# Designing a minibinder against a SPOR domain-containing protein

The target is a SPOR domain-containing protein from Desulfobacteria.

Target sequence: MKIPCNHDKNLNNILQKRTNYYALIRGPSYGSLDFVDREEIRTAIREKLESHGIRFQEYTWVWDEDDRCLLLVGTFENEEEANQCIKRYESMGFKTCIKTSLSGSANI

Starting binder: SRIRYILKRVLALLKYIEVKDKKAKEKLIKKVERALERKDVDINDLIEDIKNFADKFEKEMSPKEVRLLRKYIADLEKLVRQ

All structures and binding effects described here are predicted by computer, and none comes from a lab measurement.

## Design 1: I6E

I6E, in the binder's first helix, is predicted to diminish binding. The original isoleucine only grazes target R46. Glutamate might seem a natural partner for that arginine, but the variant cannot be placed reliably on the target. Position 6 may be too sheltered for a charge. The starting design remains the running best.

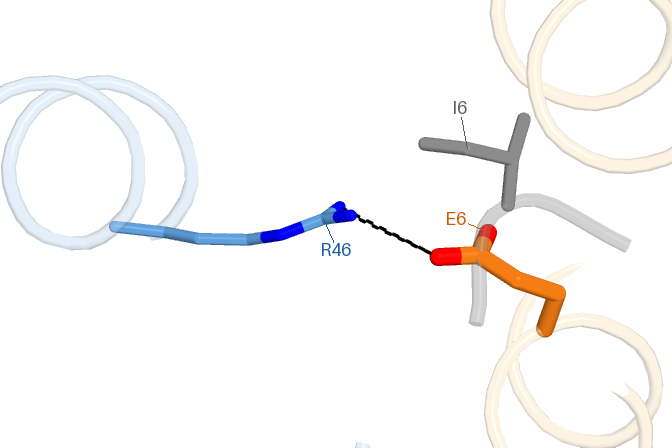
I6E beside target R46, with the old side chain in gray, the new one in orange and the target's residues in blue. Here and below, any dashes link polar atoms that lie close in one sampled model; the text follows the consensus of the predictions, so the two can differ.

## Design 2: R2M

R2M, at the start of helix 1, comes out ahead in the prediction. Binder R2 forms a salt bridge with target E50, but also lies against the positively charged R55. Methionine gives up the bridge and settles against target R46, R55 and Y59. Elsewhere, binder Y5 gains a hydrogen bond to target W61, K71 meets T43, and D75 pairs with R46.

In this background, a flexible nonpolar chain probably suits the arginine stems and tyrosine ring well enough to repay the lost bridge. R2M joins the running best.

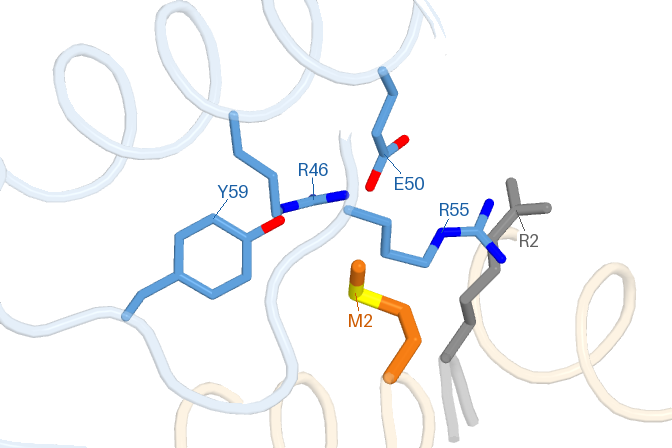
R2M among target R46, E50, R55 and Y59.

## Design 3: M2D/I6L

With M2D/I6L, both in helix 1, the binder ranks far lower, and its position on the target becomes uncertain. Aspartate is short and charged, so it probably cannot replace methionine's packing against target R46, R55 and Y59. Leucine also reshapes the side chain that brushes R46. Either change could be responsible, and both are dropped.

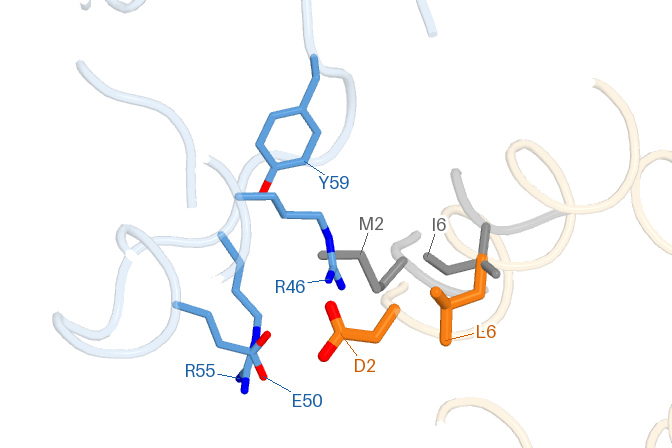
M2D/I6L with target R46, E50, R55 and Y59.

## Design 4: A12L/K78R

A12L/K78R is expected to be a stronger binder. In helix 1, A12 touches target F35, while the longer leucine reaches both F35 and I108. In helix 4, K78 has no lasting contact, whereas arginine forms a salt bridge with target E50, albeit near the like charges of R46 and R55.

Fuller hydrophobic packing and the new ion pair are both plausible contributors, and this design cannot separate them. Both mutations carry forward.

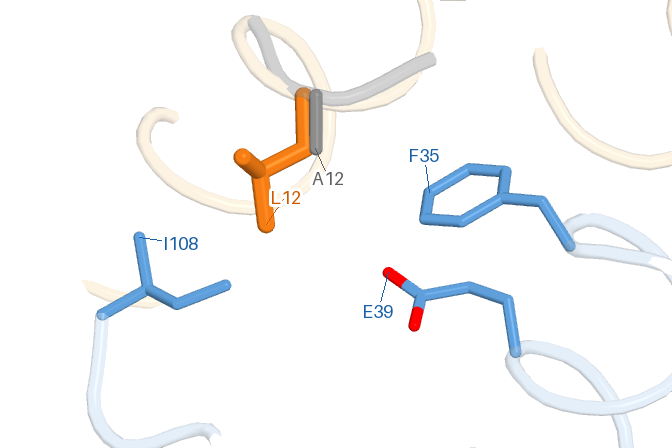
A12L with target F35, E39 and I108.

## Design 5: I6M

I6M is computed to be favorable. Like isoleucine, methionine makes only glancing contact with target R46 from helix 1. Binder Y72 gains a hydrogen bond to target T43, while binder Y5 loses its packing against R46. These shifts do not clearly explain the gain, though an unbranched chain may fit the space more easily. This becomes the running best.

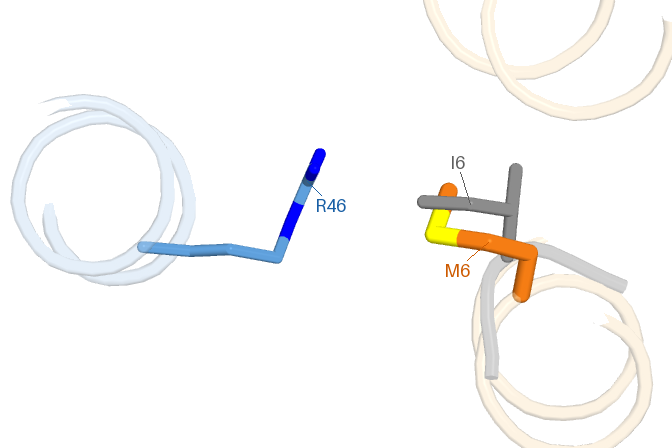
I6M next to target R46.

## Design 6: V80A

V80A leaves predicted binding about the same. Neither valine nor alanine makes a consistent target contact from this spot near the end of helix 4, which probably explains the indifference. The running best keeps V80.

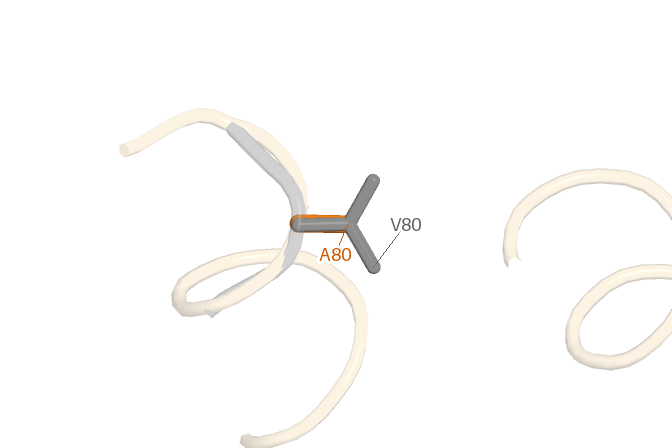
V80A, with no target residue close enough to be drawn.

## Design 7: R78L

R78L, also in helix 4, ranks level with the running best. Leucine escapes the like charges of target R46 and R55, but makes no stable contact of its own, and binder Y72 loses its hydrogen bond to target T43.

Arginine's attraction to target E50 may roughly cancel its repulsions. That points toward A12L as the more useful half of design 4, without proving it. R78 stays.

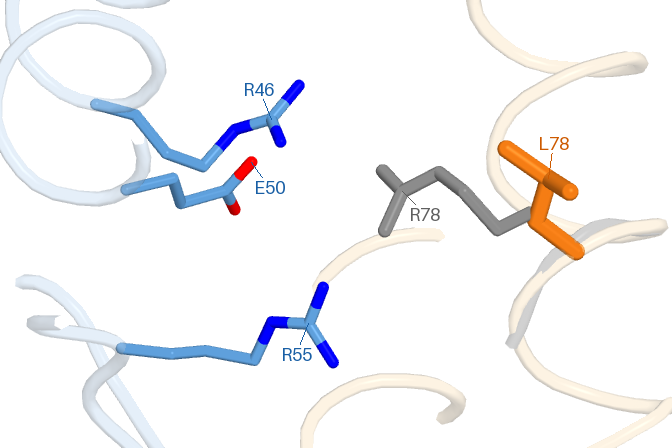
R78L near target R46, E50 and R55.

## Design 8: Y16F

Removing a hydroxyl from helix 1 with Y16F is predicted to diminish binding. Both rings rest against target F35 and V36, so the contacts do not account for the drop. The hydroxyl may be useful at the polar border of this patch, near target D34. Y16 is retained.

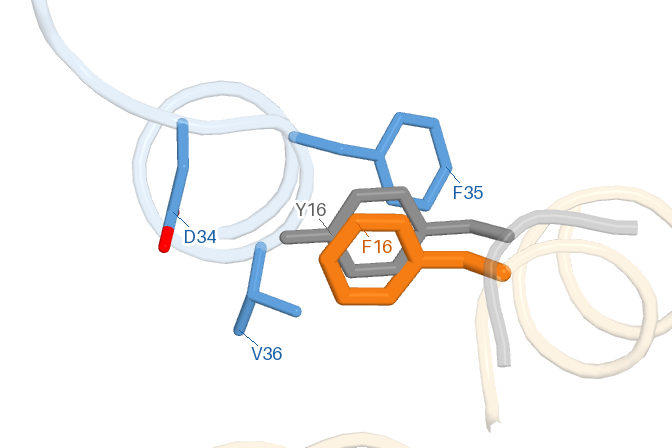
Y16F beside target D34, F35 and V36.

## Design 9: M6F

M6F comes out behind in the prediction. Phenylalanine presses more fully against target R46 than methionine does, and binder Y5 touches R46 too. However, binder M2 loses its contact with R46, Y5 loses its hydrogen bond to target W61, and K8 loses its salt bridge to target E58. Binder K71 also ends up near R46's positive charge.

The rigid ring seems to win its own contact by disturbing its helix 1 neighbors. M6 stays.

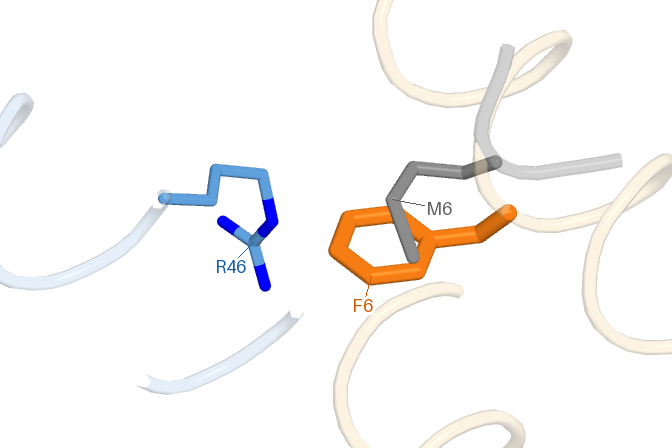
M6F against target R46.

## Design 10: L68N

L68N is expected to be a much weaker binder. From helix 4, leucine lies against target V36 and E39, while the asparagine variant has no dependable binding arrangement. A polar amide is probably a poor cover for valine and the carbon stem of glutamate, and asparagine also favors helices less. L68 is kept.

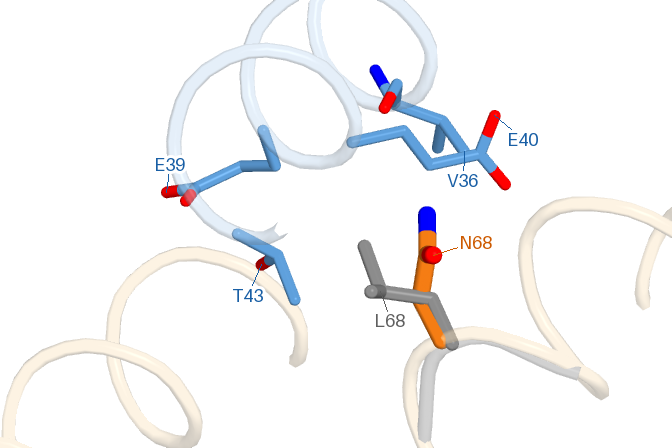
L68N laid onto the earlier design's pose, with target V36, E39, E40 and T43.

## Design 11: K8Y/E65A

K8Y/E65A makes no clear difference to predicted binding. In helix 1, K8 gives up its salt bridge to target E58, and tyrosine only skims target I108. In helix 4, position 65 brushes target V36 before and after.

Binder M2 gains a backbone-to-backbone hydrogen bond with target Q57, Y5 leans on E58, and Y16 hydrogen bonds to D34, while binder L68 loses touch with V36. Gains and losses may balance, and neither mutation is adopted here.

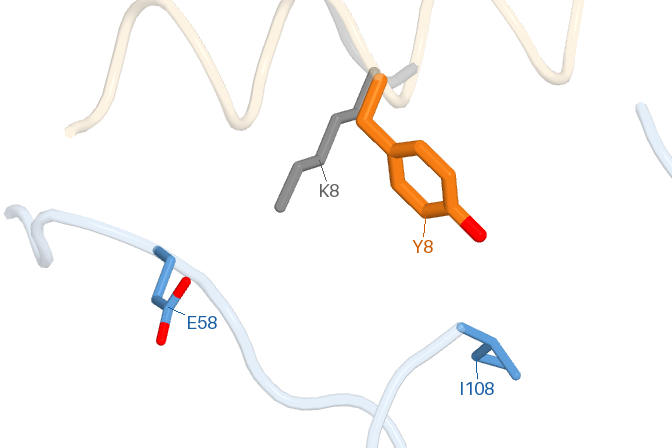
K8Y with target E58 and I108.

## Design 12: K64H/L68I/L79W

The helix 4 combination K64H/L68I/L79W is computed to be strongly unfavorable. K64 has salt bridges to target D34 and D37, whereas histidine offers a hydrogen bond to D37 and contact with V36. Isoleucine shifts position 68's contacts from target V36 and E39 to E39 and E40. Tryptophan covers target R55, which L79 only brushes.

Meanwhile, binder M2 loses R55 and Y72 loses its bond to T43, though Y16 gains one to D34. Lost charge pairing, branching at position 68 or crowding by tryptophan could each contribute. None of the three is kept.

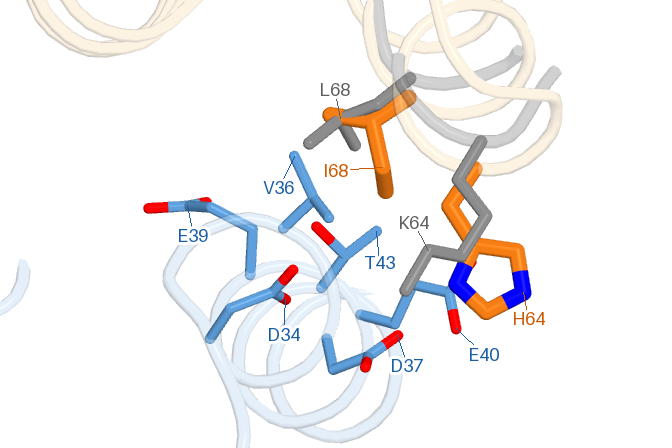
L68I and K64H with target D34, V36, D37, E39, E40 and T43.

## Design 13: K8Y/V66A

K8Y/V66A comes out about even in the prediction. Tyrosine again sacrifices the salt bridge to target E58, this time grazing N107 and I108. Position 66, in helix 4, has no regular target contact either way.

As in design 11, binder M2 bonds to the target Q57 backbone and binder Y5 meets E58. The repeat suggests that the K8 bridge is replaceable. The running best is unchanged.

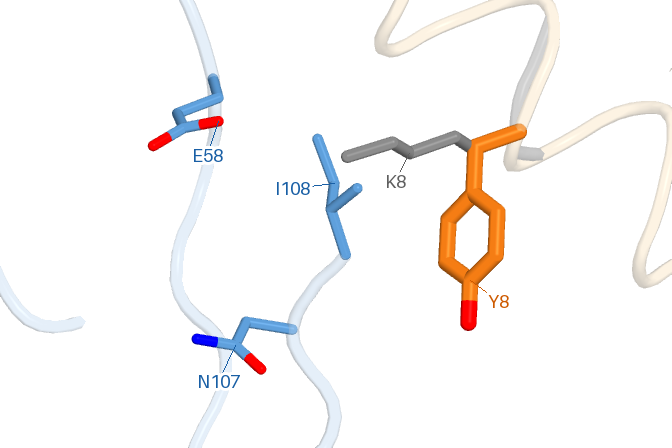
K8Y near target E58, N107 and I108.

## Design 14: R9Y

R9Y, in the middle of helix 1, is predicted to diminish binding sharply. Arginine forms a salt bridge with target E39, despite sitting near R42. With tyrosine, no trustworthy placement of the binder emerges. A rigid, neutral ring cannot form that ion pair and may fit poorly, so R9 looks like an anchor. It stays.

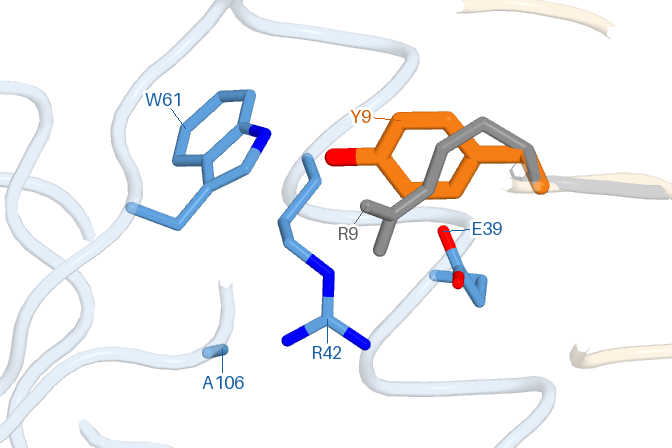
R9Y laid onto the earlier design's pose, with target E39, R42, W61 and A106.

## Design 15: K30E/E65A/Y72F

K30E/E65A/Y72F ranks higher than the running best. Position 30, in helix 2, has no persistent target contact, and position 65 still only skims target V36. In helix 4, Y72 trades its hydrogen bonds to target E39 and T43 for phenylalanine's packing against E39.

Binder M2 gains the backbone bond to target Q57, Y5 meets E58, and M6 sits more firmly against R46, while L68 loses V36. Shedding the hydroxyl may let the helices seat differently, but no variant isolates Y72F, and the charge changes could also matter. All three carry forward.

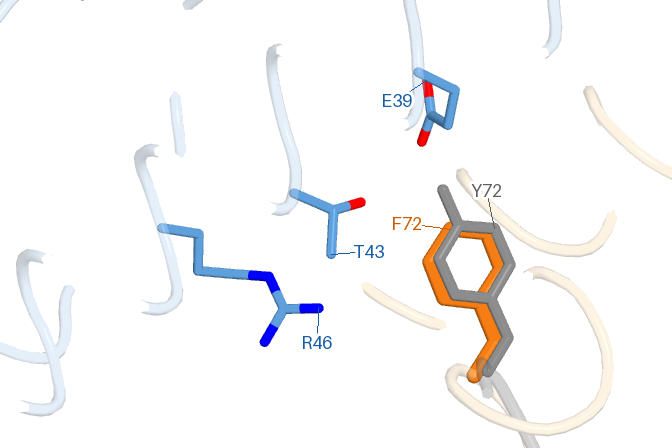
Y72F with target E39, T43 and R46.

## Design 16: M2R/R78K

M2R/R78K has roughly no effect on predicted binding. Arginine at position 2 loses methionine's contacts with target R46 and Y59, but lies along R55 and Q57 and keeps a backbone hydrogen bond to Q57. Lysine at position 78 loses the salt bridge to target E50 along with the repulsion from R46 and R55. Binder Q82 also loses its hydrogen bond to R55.

Methionine's advantage in design 2 may therefore depend on its surroundings, or be offset here by R78K. Neither mutation is kept.

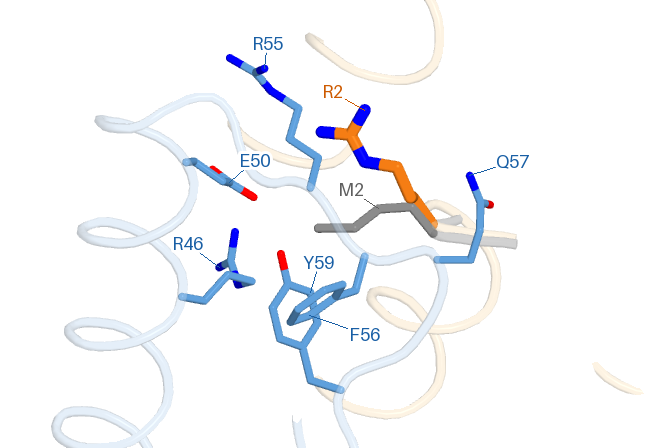
M2R among target R46, E50, R55, F56, Q57 and Y59.

## The final design

The overall best is design 15, which carries R2M/I6M/A12L/K30E/E65A/Y72F/K78R. It ranks far higher than the starting binder in the prediction, and its interface is modelled with confidence.

Final binder: SMIRYMLKRVLLLLKYIEVKDKKAKEKLIEKVERALERKDVDINDLIEDIKNFADKFEKEMSPKAVRLLRKFIADLERLVRQ

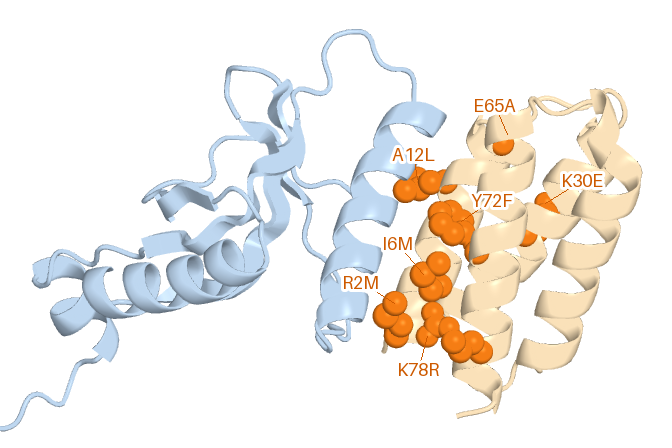
The final complex, with the target in pale blue, the binder in pale orange and side chains that differ from the start as orange spheres.

## What this target wants from a binder

The predictions favor an interface carried by helices 1 and 4. On helix 1, they favor flexible, nonpolar methionines at positions 2 and 6 around target R46, although arginine can serve at position 2 in some settings. Binder Y5 contacts target E58, Y59 and W61, and position 9 needs its arginine's reach to E39. L12, L13 and Y16 cover target F35, with tyrosine preferred over phenylalanine at position 16.

On helix 4, the predictions favor leucine at position 68 and accommodate phenylalanine at 72, both against target E39. Binder K64, R67, K71 and D75 complement target D37, E40, E47 and R46 respectively, though none is tested alone. Positions 8, 66, 78 and 80 appear tolerant of the replacements tried.

The changes to avoid, going by the predictions, are an acid or a bulky ring at position 6, tyrosine at 9, loss of the hydroxyl at 16 and a small polar residue at 68. M2D/I6L and K64H/L68I/L79W are also strongly disfavored as combinations.